# Nanobody edits against CutA

The target was the divalent-cation tolerance protein CutA from a Candidatus Diapherotrites archaeon.

Target sequence: MPAMSLIYSTFGSQETAEKTAKKLLEKRLIACAVFLPASSMYWWKGKLESAQEVILLAKTPKSKSVNVRAELEKIHPYETPCVLEIPASANAGYFKWLVKETALPQKPKKK

Starting nanobody, numbered sequentially along the chain: QVQLQESGGGLVQPGGSLRLSCAASGSDSDVGIMGWYRQVPGKERELVATIKRSGNTYFADSARGRFTISRGNAKNTVYLQMNNLKPEDTAVYYCWSGPLIHVRHETWGQGTQVTVSS

Backbone model:
């Protein structure tokens, strides 16, 4: 069974989500990033707050999930970001592509 | 609300060092990740370094190896030690305080000029 992970995280803007995802893509830690605008509500210091945010859904083989989550937490602009793993099973052709793109060598950092 | 007070900028010769300081006002529960960005006129503001409350650090490639960032959590103060400064490090340096858990406003300092020139 082809096992993959969807990595879920939230950001205050499309720009910060894209910059973060680009770093993960360049490291070949994820193969794909999807961005979804969202509204959220949550309790904060006893008050109900609302905010506009962007959801990042990143796709990676299950074997890379630990490394992806560790790197995402490290580079995320929040002190304690939401970094969740959602297990998933992929259709065979999509999974082959996913594994290929995350197995390629990292590109050298620009100087 | 968190407010930031920066100090330590100035003029220095190439190869020299500067130490920037930033103090955040507010309770410890309101202050989390902090760091420094810099901006050259006409260019986008770019990350230099961040430090979490835990002490975990992150550096942009341009700063890695020459700069260090440290934090006195009890005083909500962060320091950027900049060594072996080059003319391309000339910029306005902004202290930054980032969101905690949820989407909340980041806070920026007023900026301090760093000029590296002979």
């Amino acid at each position: 069974m082809p096992a993959m992970s969807l990595i879920y995280s939230t950001f205050g803007s499309q720009e910060t989500a894209e910059k973060t995802a680009k770093k993960l893509l360049e490291k070949r830690l994820i193969a794909c990033a999807v961005f979804l605008p969202a509204s959220s509500m949550y309790w904060w210091k006893g008050k109900l707050e609302s905010a506009q945010e962007v959801i990042l859904l990143a796709k990676t083989p299950k074997s890379k999930s630990v490394n992806v989550r560790a790197e995402l937490e490290k580079i995320h602009p929040y002190e304690t970001p939401c970094v969740l793993e959602i297990p998933a099973s992929a259709n065979a052709g999509y999974f082959k592509w996913l594994v290929k793109e995350t197995a390629l060598p990292q590109k050298p950092k620009k100087k | 609300q968190v407010q930031l007070q920066e100090s330590g900028g100035g003029l220095v010769q190439p190869g020299g060092s500067l130490r920037l300081s930033c103090a955040a006002s507010g309770s410890d529960s309101d202050v989390g990740i902090m760091g420094w960005y810099r901006q050259v006129p006409g260019k986008e503001r770019e990350l230099v370094a961040t430090i979490k409350r835990s002490g975990n650090t992150y550096f942009a490639d341009s700063a890695r190896g020459r700069f260090t960032i440290s934090r006195g959590n009890a005083k909500n103060t962060v320091y950027l030690q900049m060594n072996n400064l080059k003319p391309e490090d000339t910029a306005v340096y902004y202290c930054w305080s980032g969101p905690l858990i949820h989407v909340r406003h980041e806070t920026w300092g007023q900026g301090t000029q760093v000029t590296v020139s002979s």

Every structure and outcome here is a computed prediction, not a laboratory measurement.

## CDR3 and the target's W44, Y78 and E79

In trial 1, introducing S54->V, T57->S and L100->G lowered predicted binding. L100 had rested against target W44 and E79. Glycine kept the backbone hydrogen bonds to target E79 and T80 but lost that packing. This was the likeliest cost, since positions 54 and 57 had little or no contact before or after.

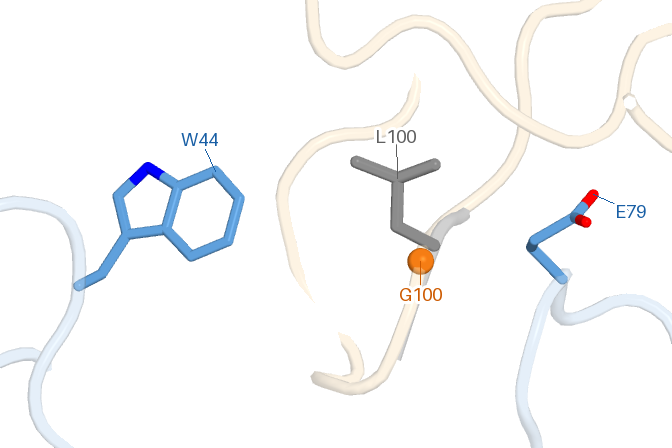
L100->G, with the old side chain gray, the new residue orange, and target W44 and E79 blue. Dashes in these pictures mark polar contacts in a single prediction; the description keeps to bonds found in a majority of the models.

In trial 2, G32->A, P99->L and L100->S were predicted to reduce affinity sharply compared with the working design, still the starting sequence. P99 and L100 had covered target Y78, W44 and E79, while G32 only grazed E79. The variant could not be placed reliably, so its contacts offered no explanation.

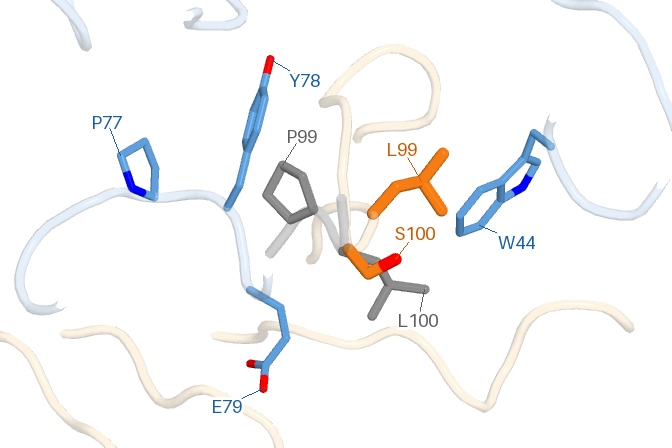
L100->S and P99->L beside target W44, P77, Y78 and E79.

In trial 3, V103->P made modelled binding stronger and entered the working design. Valine had touched target G12 and Y78, whereas proline lay against the target's strand residues Y42, A51 and E53. Its rigid ring may have settled CDR3 against that surface.

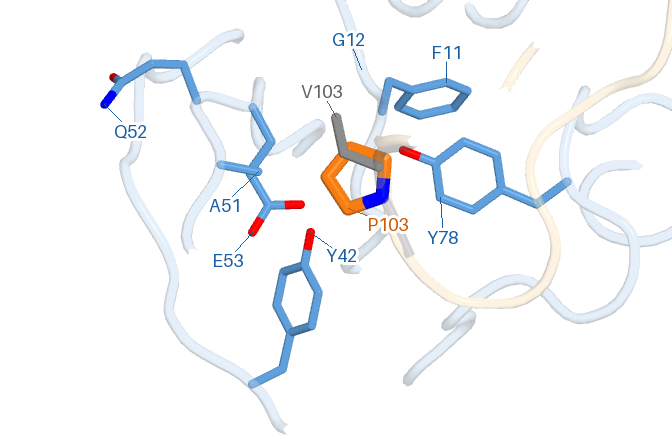
V103->P among target G12, Y42, A51, E53 and Y78.

## CDR1, CDR2 and the target's E73 to E79 stretch

In trial 4, introducing I33->F greatly lowered predicted binding. Phenylalanine retained isoleucine's contacts with target P77, Y78 and E79, but binder W96 came off target P77, and binder R104 lost a hydrogen bond to target S50. The bulky ring may have displaced CDR3.

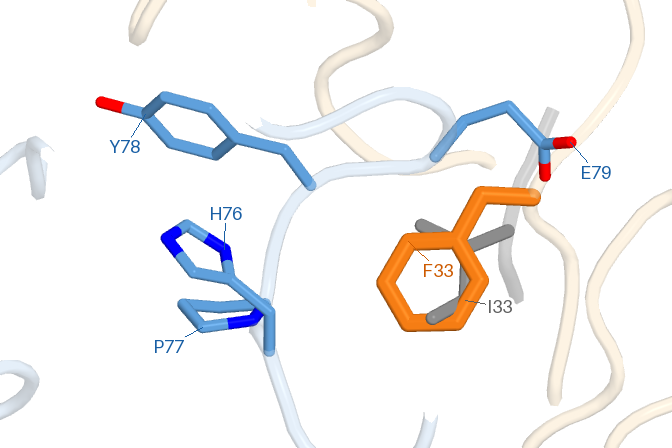
I33->F beside target H76, P77, Y78 and E79.

In trial 5, I33->P, N56->Y and P99->N were predicted to enhance affinity over the working design, and all were carried forward. N56 had lacked a steady partner, but tyrosine reached K74 and I75 on the target's helix, while binder Y58 left I75. P33 packed only against target E79, and N99 preserved the old proline's contacts. Binder K52 traded its hydrogen bond to the target's E79 backbone for bonds to those of K74 and H76. Both the new ring and the resettled lysine plausibly helped, though no edit was isolated.

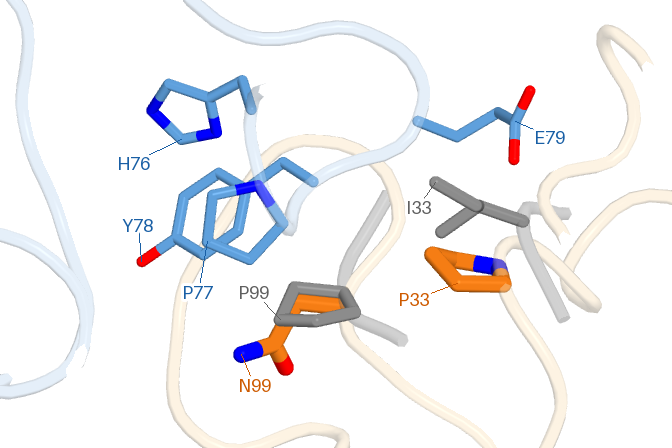
I33->P and P99->N beside target H76, P77, Y78 and E79.

In trial 6, Y56->I made computed binding much weaker. Isoleucine still met target K74 but no longer I75, suggesting that a broad ring was needed to span both. At target E49, a salt bridge from binder R104 replaced a hydrogen bond from binder H105.

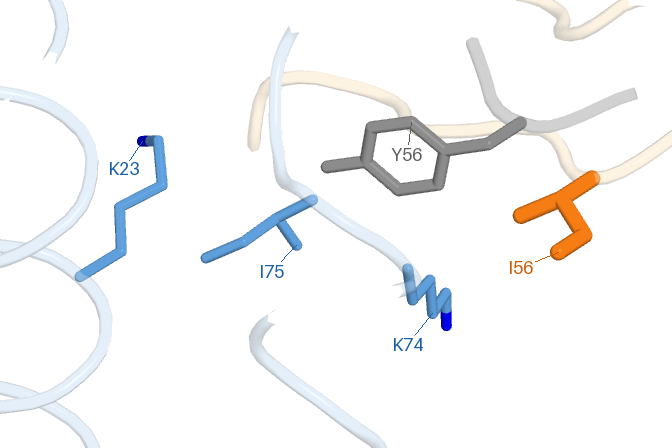
Y56->I beside target K23, K74 and I75.

In trial 7, introducing P33->H, K52->Y and H102->M lowered predicted binding steeply, and no dependable arrangement of the complex emerged. K52 had hydrogen-bonded to the target backbone at E73, K74, H76 and Y78. A lysine ammonium group suits a cluster of carbonyls better than a tyrosine does, though changing P33 beside target E79, or H102 beside target Y42 and W44, may also have hurt.

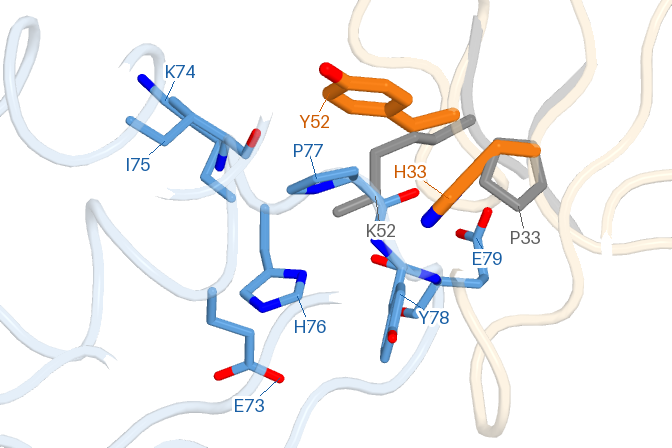
K52->Y and P33->H laid onto the earlier design's pose, with target E73 through E79.

## CDR3 and the target's strands

In trial 8, L100->P, I101->N and R104->V were predicted to reduce affinity relative to the working design. P100 kept the backbone bonds but leaned on target W44 instead of E79. N101 lost isoleucine's packing against target T80, and V104 gave up arginine's contacts with target S50 and A51. Binder H102 also left target W44, so looser packing along the loop was a plausible cause.

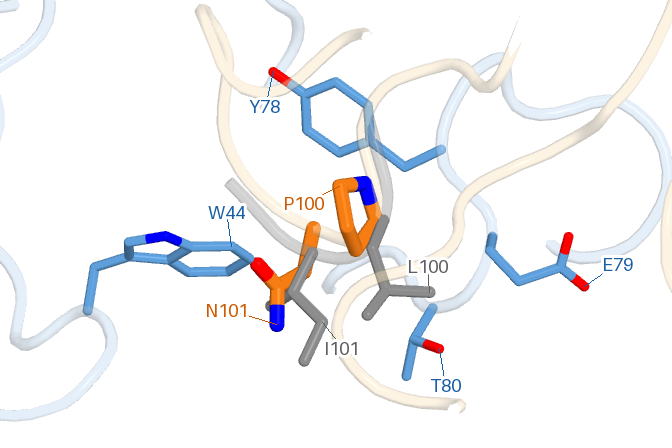
L100->P and I101->N beside target W44, Y78, E79 and T80.

In trial 9, Y58->N, H102->Y and R104->N made modelled binding stronger and joined the working design. Like histidine, Y102 sat against target Y42 and W44, and now binder L100 and I101 reached W44 too. Position 58 remained peripheral, and N104 shed arginine's hold on target S50 and A51. Fuller burial of the target's tryptophan may explain the gain, but credit could not be divided among the edits.

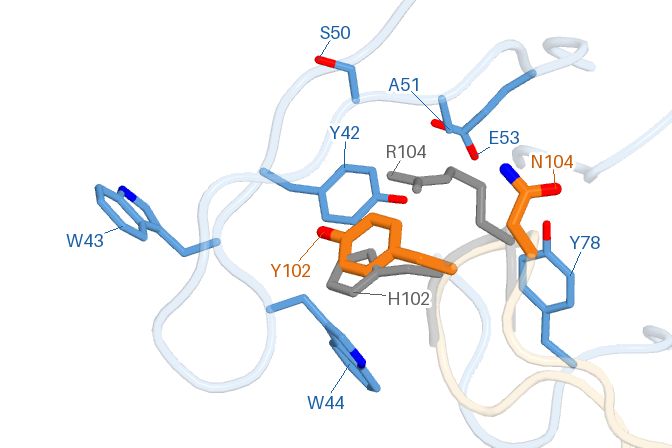
H102->Y and R104->N beside target Y42, W44, S50 and A51.

In trial 10, introducing S54->N, L100->P and P103->W greatly lowered predicted binding. P103 had nestled among target G12, A51, E53 and Y78. Tryptophan, perhaps too large for that space, packed only against G12, with a backbone hydrogen bond to Y78. Target E79 also lost leucine's packing and its bond from S54, as N54 bonded to the target's K74 backbone instead.

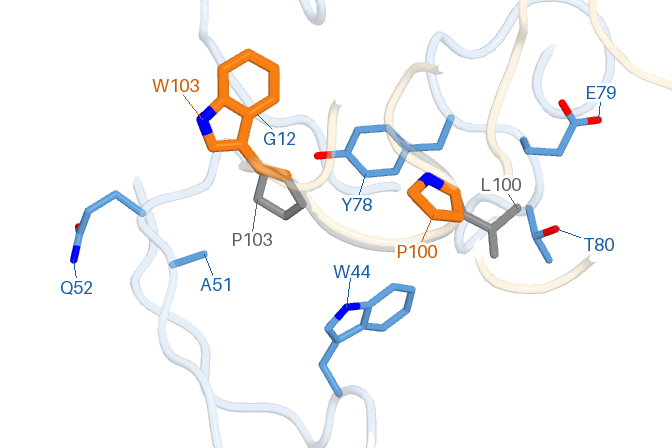
P103->W and L100->P among target G12, W44, A51, Y78 and E79.

In trial 11, Y102->G was predicted to reduce affinity compared with the working design. Tyrosine had covered target Y42 and W44, while glycine merely brushed Y42 and Y78. Binder P103 picked up contacts with target Y42, apparently too little to replace the aromatic packing.

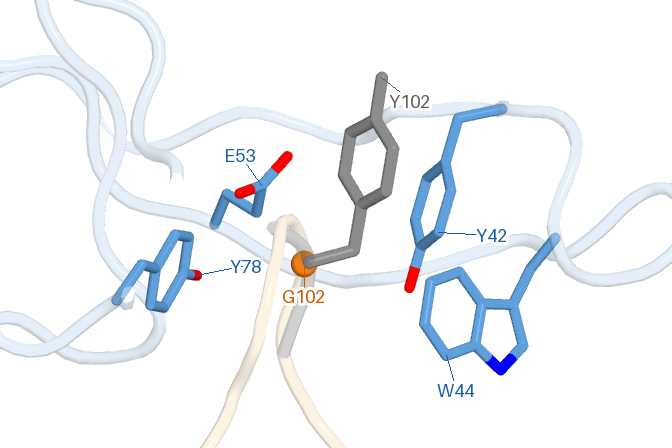
Y102->G beside target Y42, W44, E53 and Y78.

## The target's E79 loop and its Y42 and W44 patch

In trial 12, P33->V, K52->R and Y102->K made computed binding much weaker. V33 added packing against target Y78, and R52 extended lysine's backbone bonds to target E79. K102 formed a salt bridge with target E53 but lost the tyrosine's contact with W44. That loss may have contributed, but the contacts did not explain so large a drop.

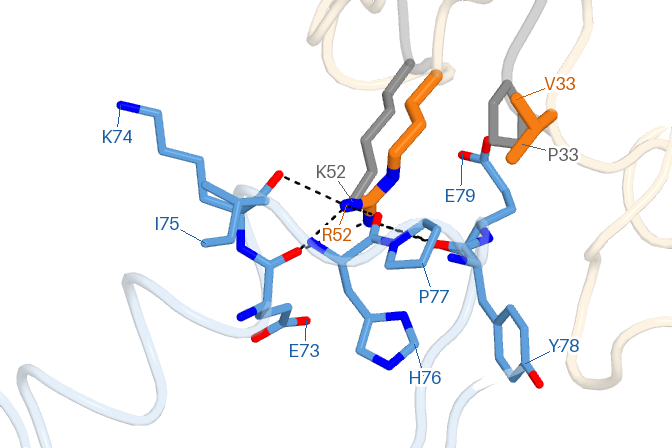
K52->R and P33->V beside target E73 through E79.

In trial 13, introducing Y56->I, L100->G and Y102->H lowered predicted binding sharply. I56 again missed target I75, and G100 lost leucine's packing against target W44 and E79. H102 kept tyrosine's partners, although binder I101 slipped off W44. Since Y56->I had been very costly alone, it probably accounted for much of the decline.

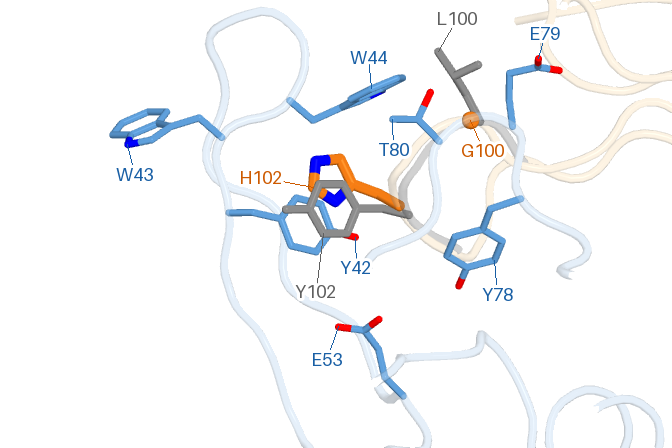
L100->G and Y102->H beside target Y42, W44, E79 and T80.

In trial 14, Y56->F, N99->I and Y102->N were predicted to reduce affinity relative to the working design. F56 and I99 kept their predecessors' contacts. N102 held target Y42 but not W44, and binder P103 exchanged target G12 and Y78 for Y42. Losing the ring at 102 was a likely cause, consistent with trial 11.

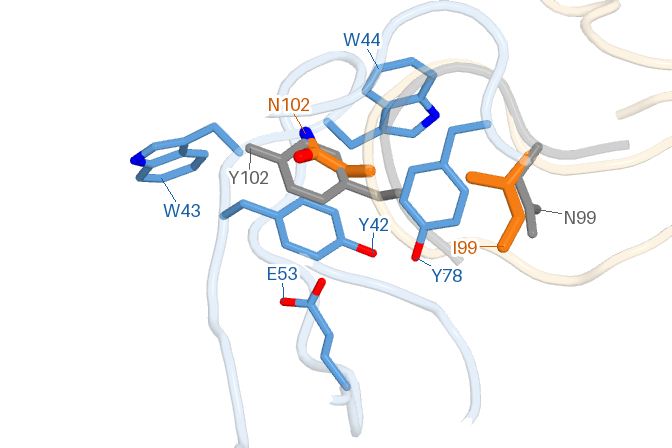
N99->I and Y102->N beside target Y42, W44 and Y78.

In trial 15, P33->K, S54->T and I101->G made modelled binding much weaker. K33 packed against target P77 instead of E79, to which it made a backbone hydrogen bond. T54 lost serine's bond to target E79, and G101 lost isoleucine's packing against target W44 and T80. Loosening both regions together may explain the size of the effect.

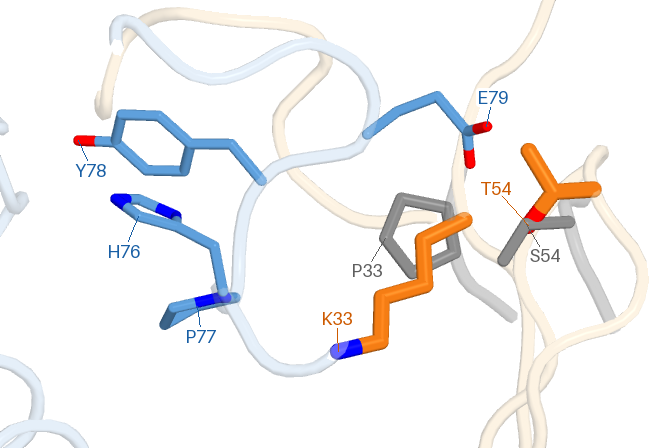
P33->K and S54->T beside target H76, P77, Y78 and E79.

In trial 16, introducing H105->F lowered predicted binding. Histidine had rested on target W44 and hydrogen-bonded to it and to target E49. Phenylalanine, whose ring lacks those polar atoms, found no lasting contact, and binder Y102 also lost W44. The position seemed to need hydrogen bonding as well as a ring.

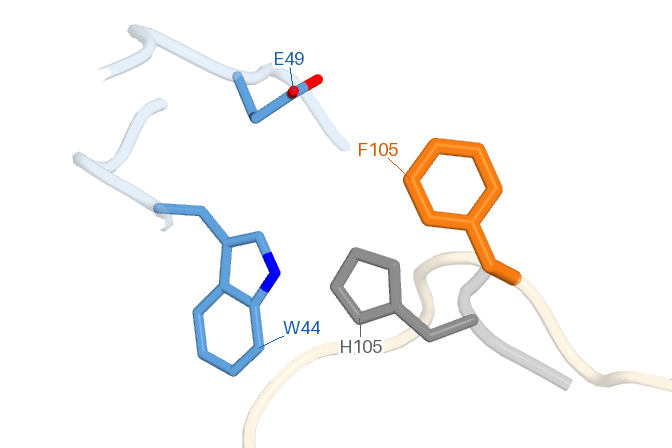
H105->F beside target W44 and E49.

## The whole interface

The best design came from trial 9 and carried I33->P, N56->Y, Y58->N, P99->N, H102->Y, V103->P and R104->N. Its predicted binding was far better than the start's, and its interface was modelled with confidence.

Final sequence: QVQLQESGGGLVQPGGSLRLSCAASGSDSDVGPMGWYRQVPGKERELVATIKRSGYTNFADSARGRFTISRGNAKNTVYLQMNNLKPEDTAVYYCWSGNLIYPNHETWGQGTQVTVSS

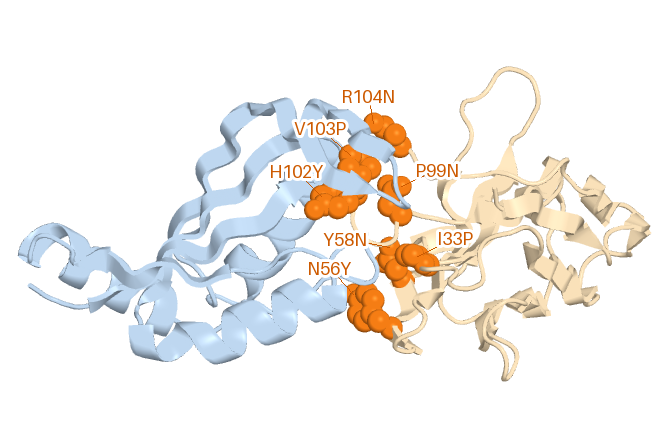
The final complex, with the target pale blue, the binder pale orange, and side chains that differ from the start as orange spheres.

The predictions favored a binder that held the target's E79 loop through backbone hydrogen bonds at binder positions 53, 54, 99 and 100, with a lysine at 52 reaching the nearby target backbone. They favored a compact residue at binder position 33 and an aromatic ring at 56 spanning target K74 and I75. Around target Y42 and W44, they preferred hydrophobic side chains at binder positions 100 and 101, tyrosine at 102, proline at 103 and a hydrogen-bonding histidine at 105.

Single edits argued against phenylalanine at 33 or 105, isoleucine at 56 and glycine at 102. Combined edits argued, less directly, against replacing binder K52, S54, L100 or I101, or putting a bulky ring at 103. New salt bridges did not rescue variants that gave up packing elsewhere.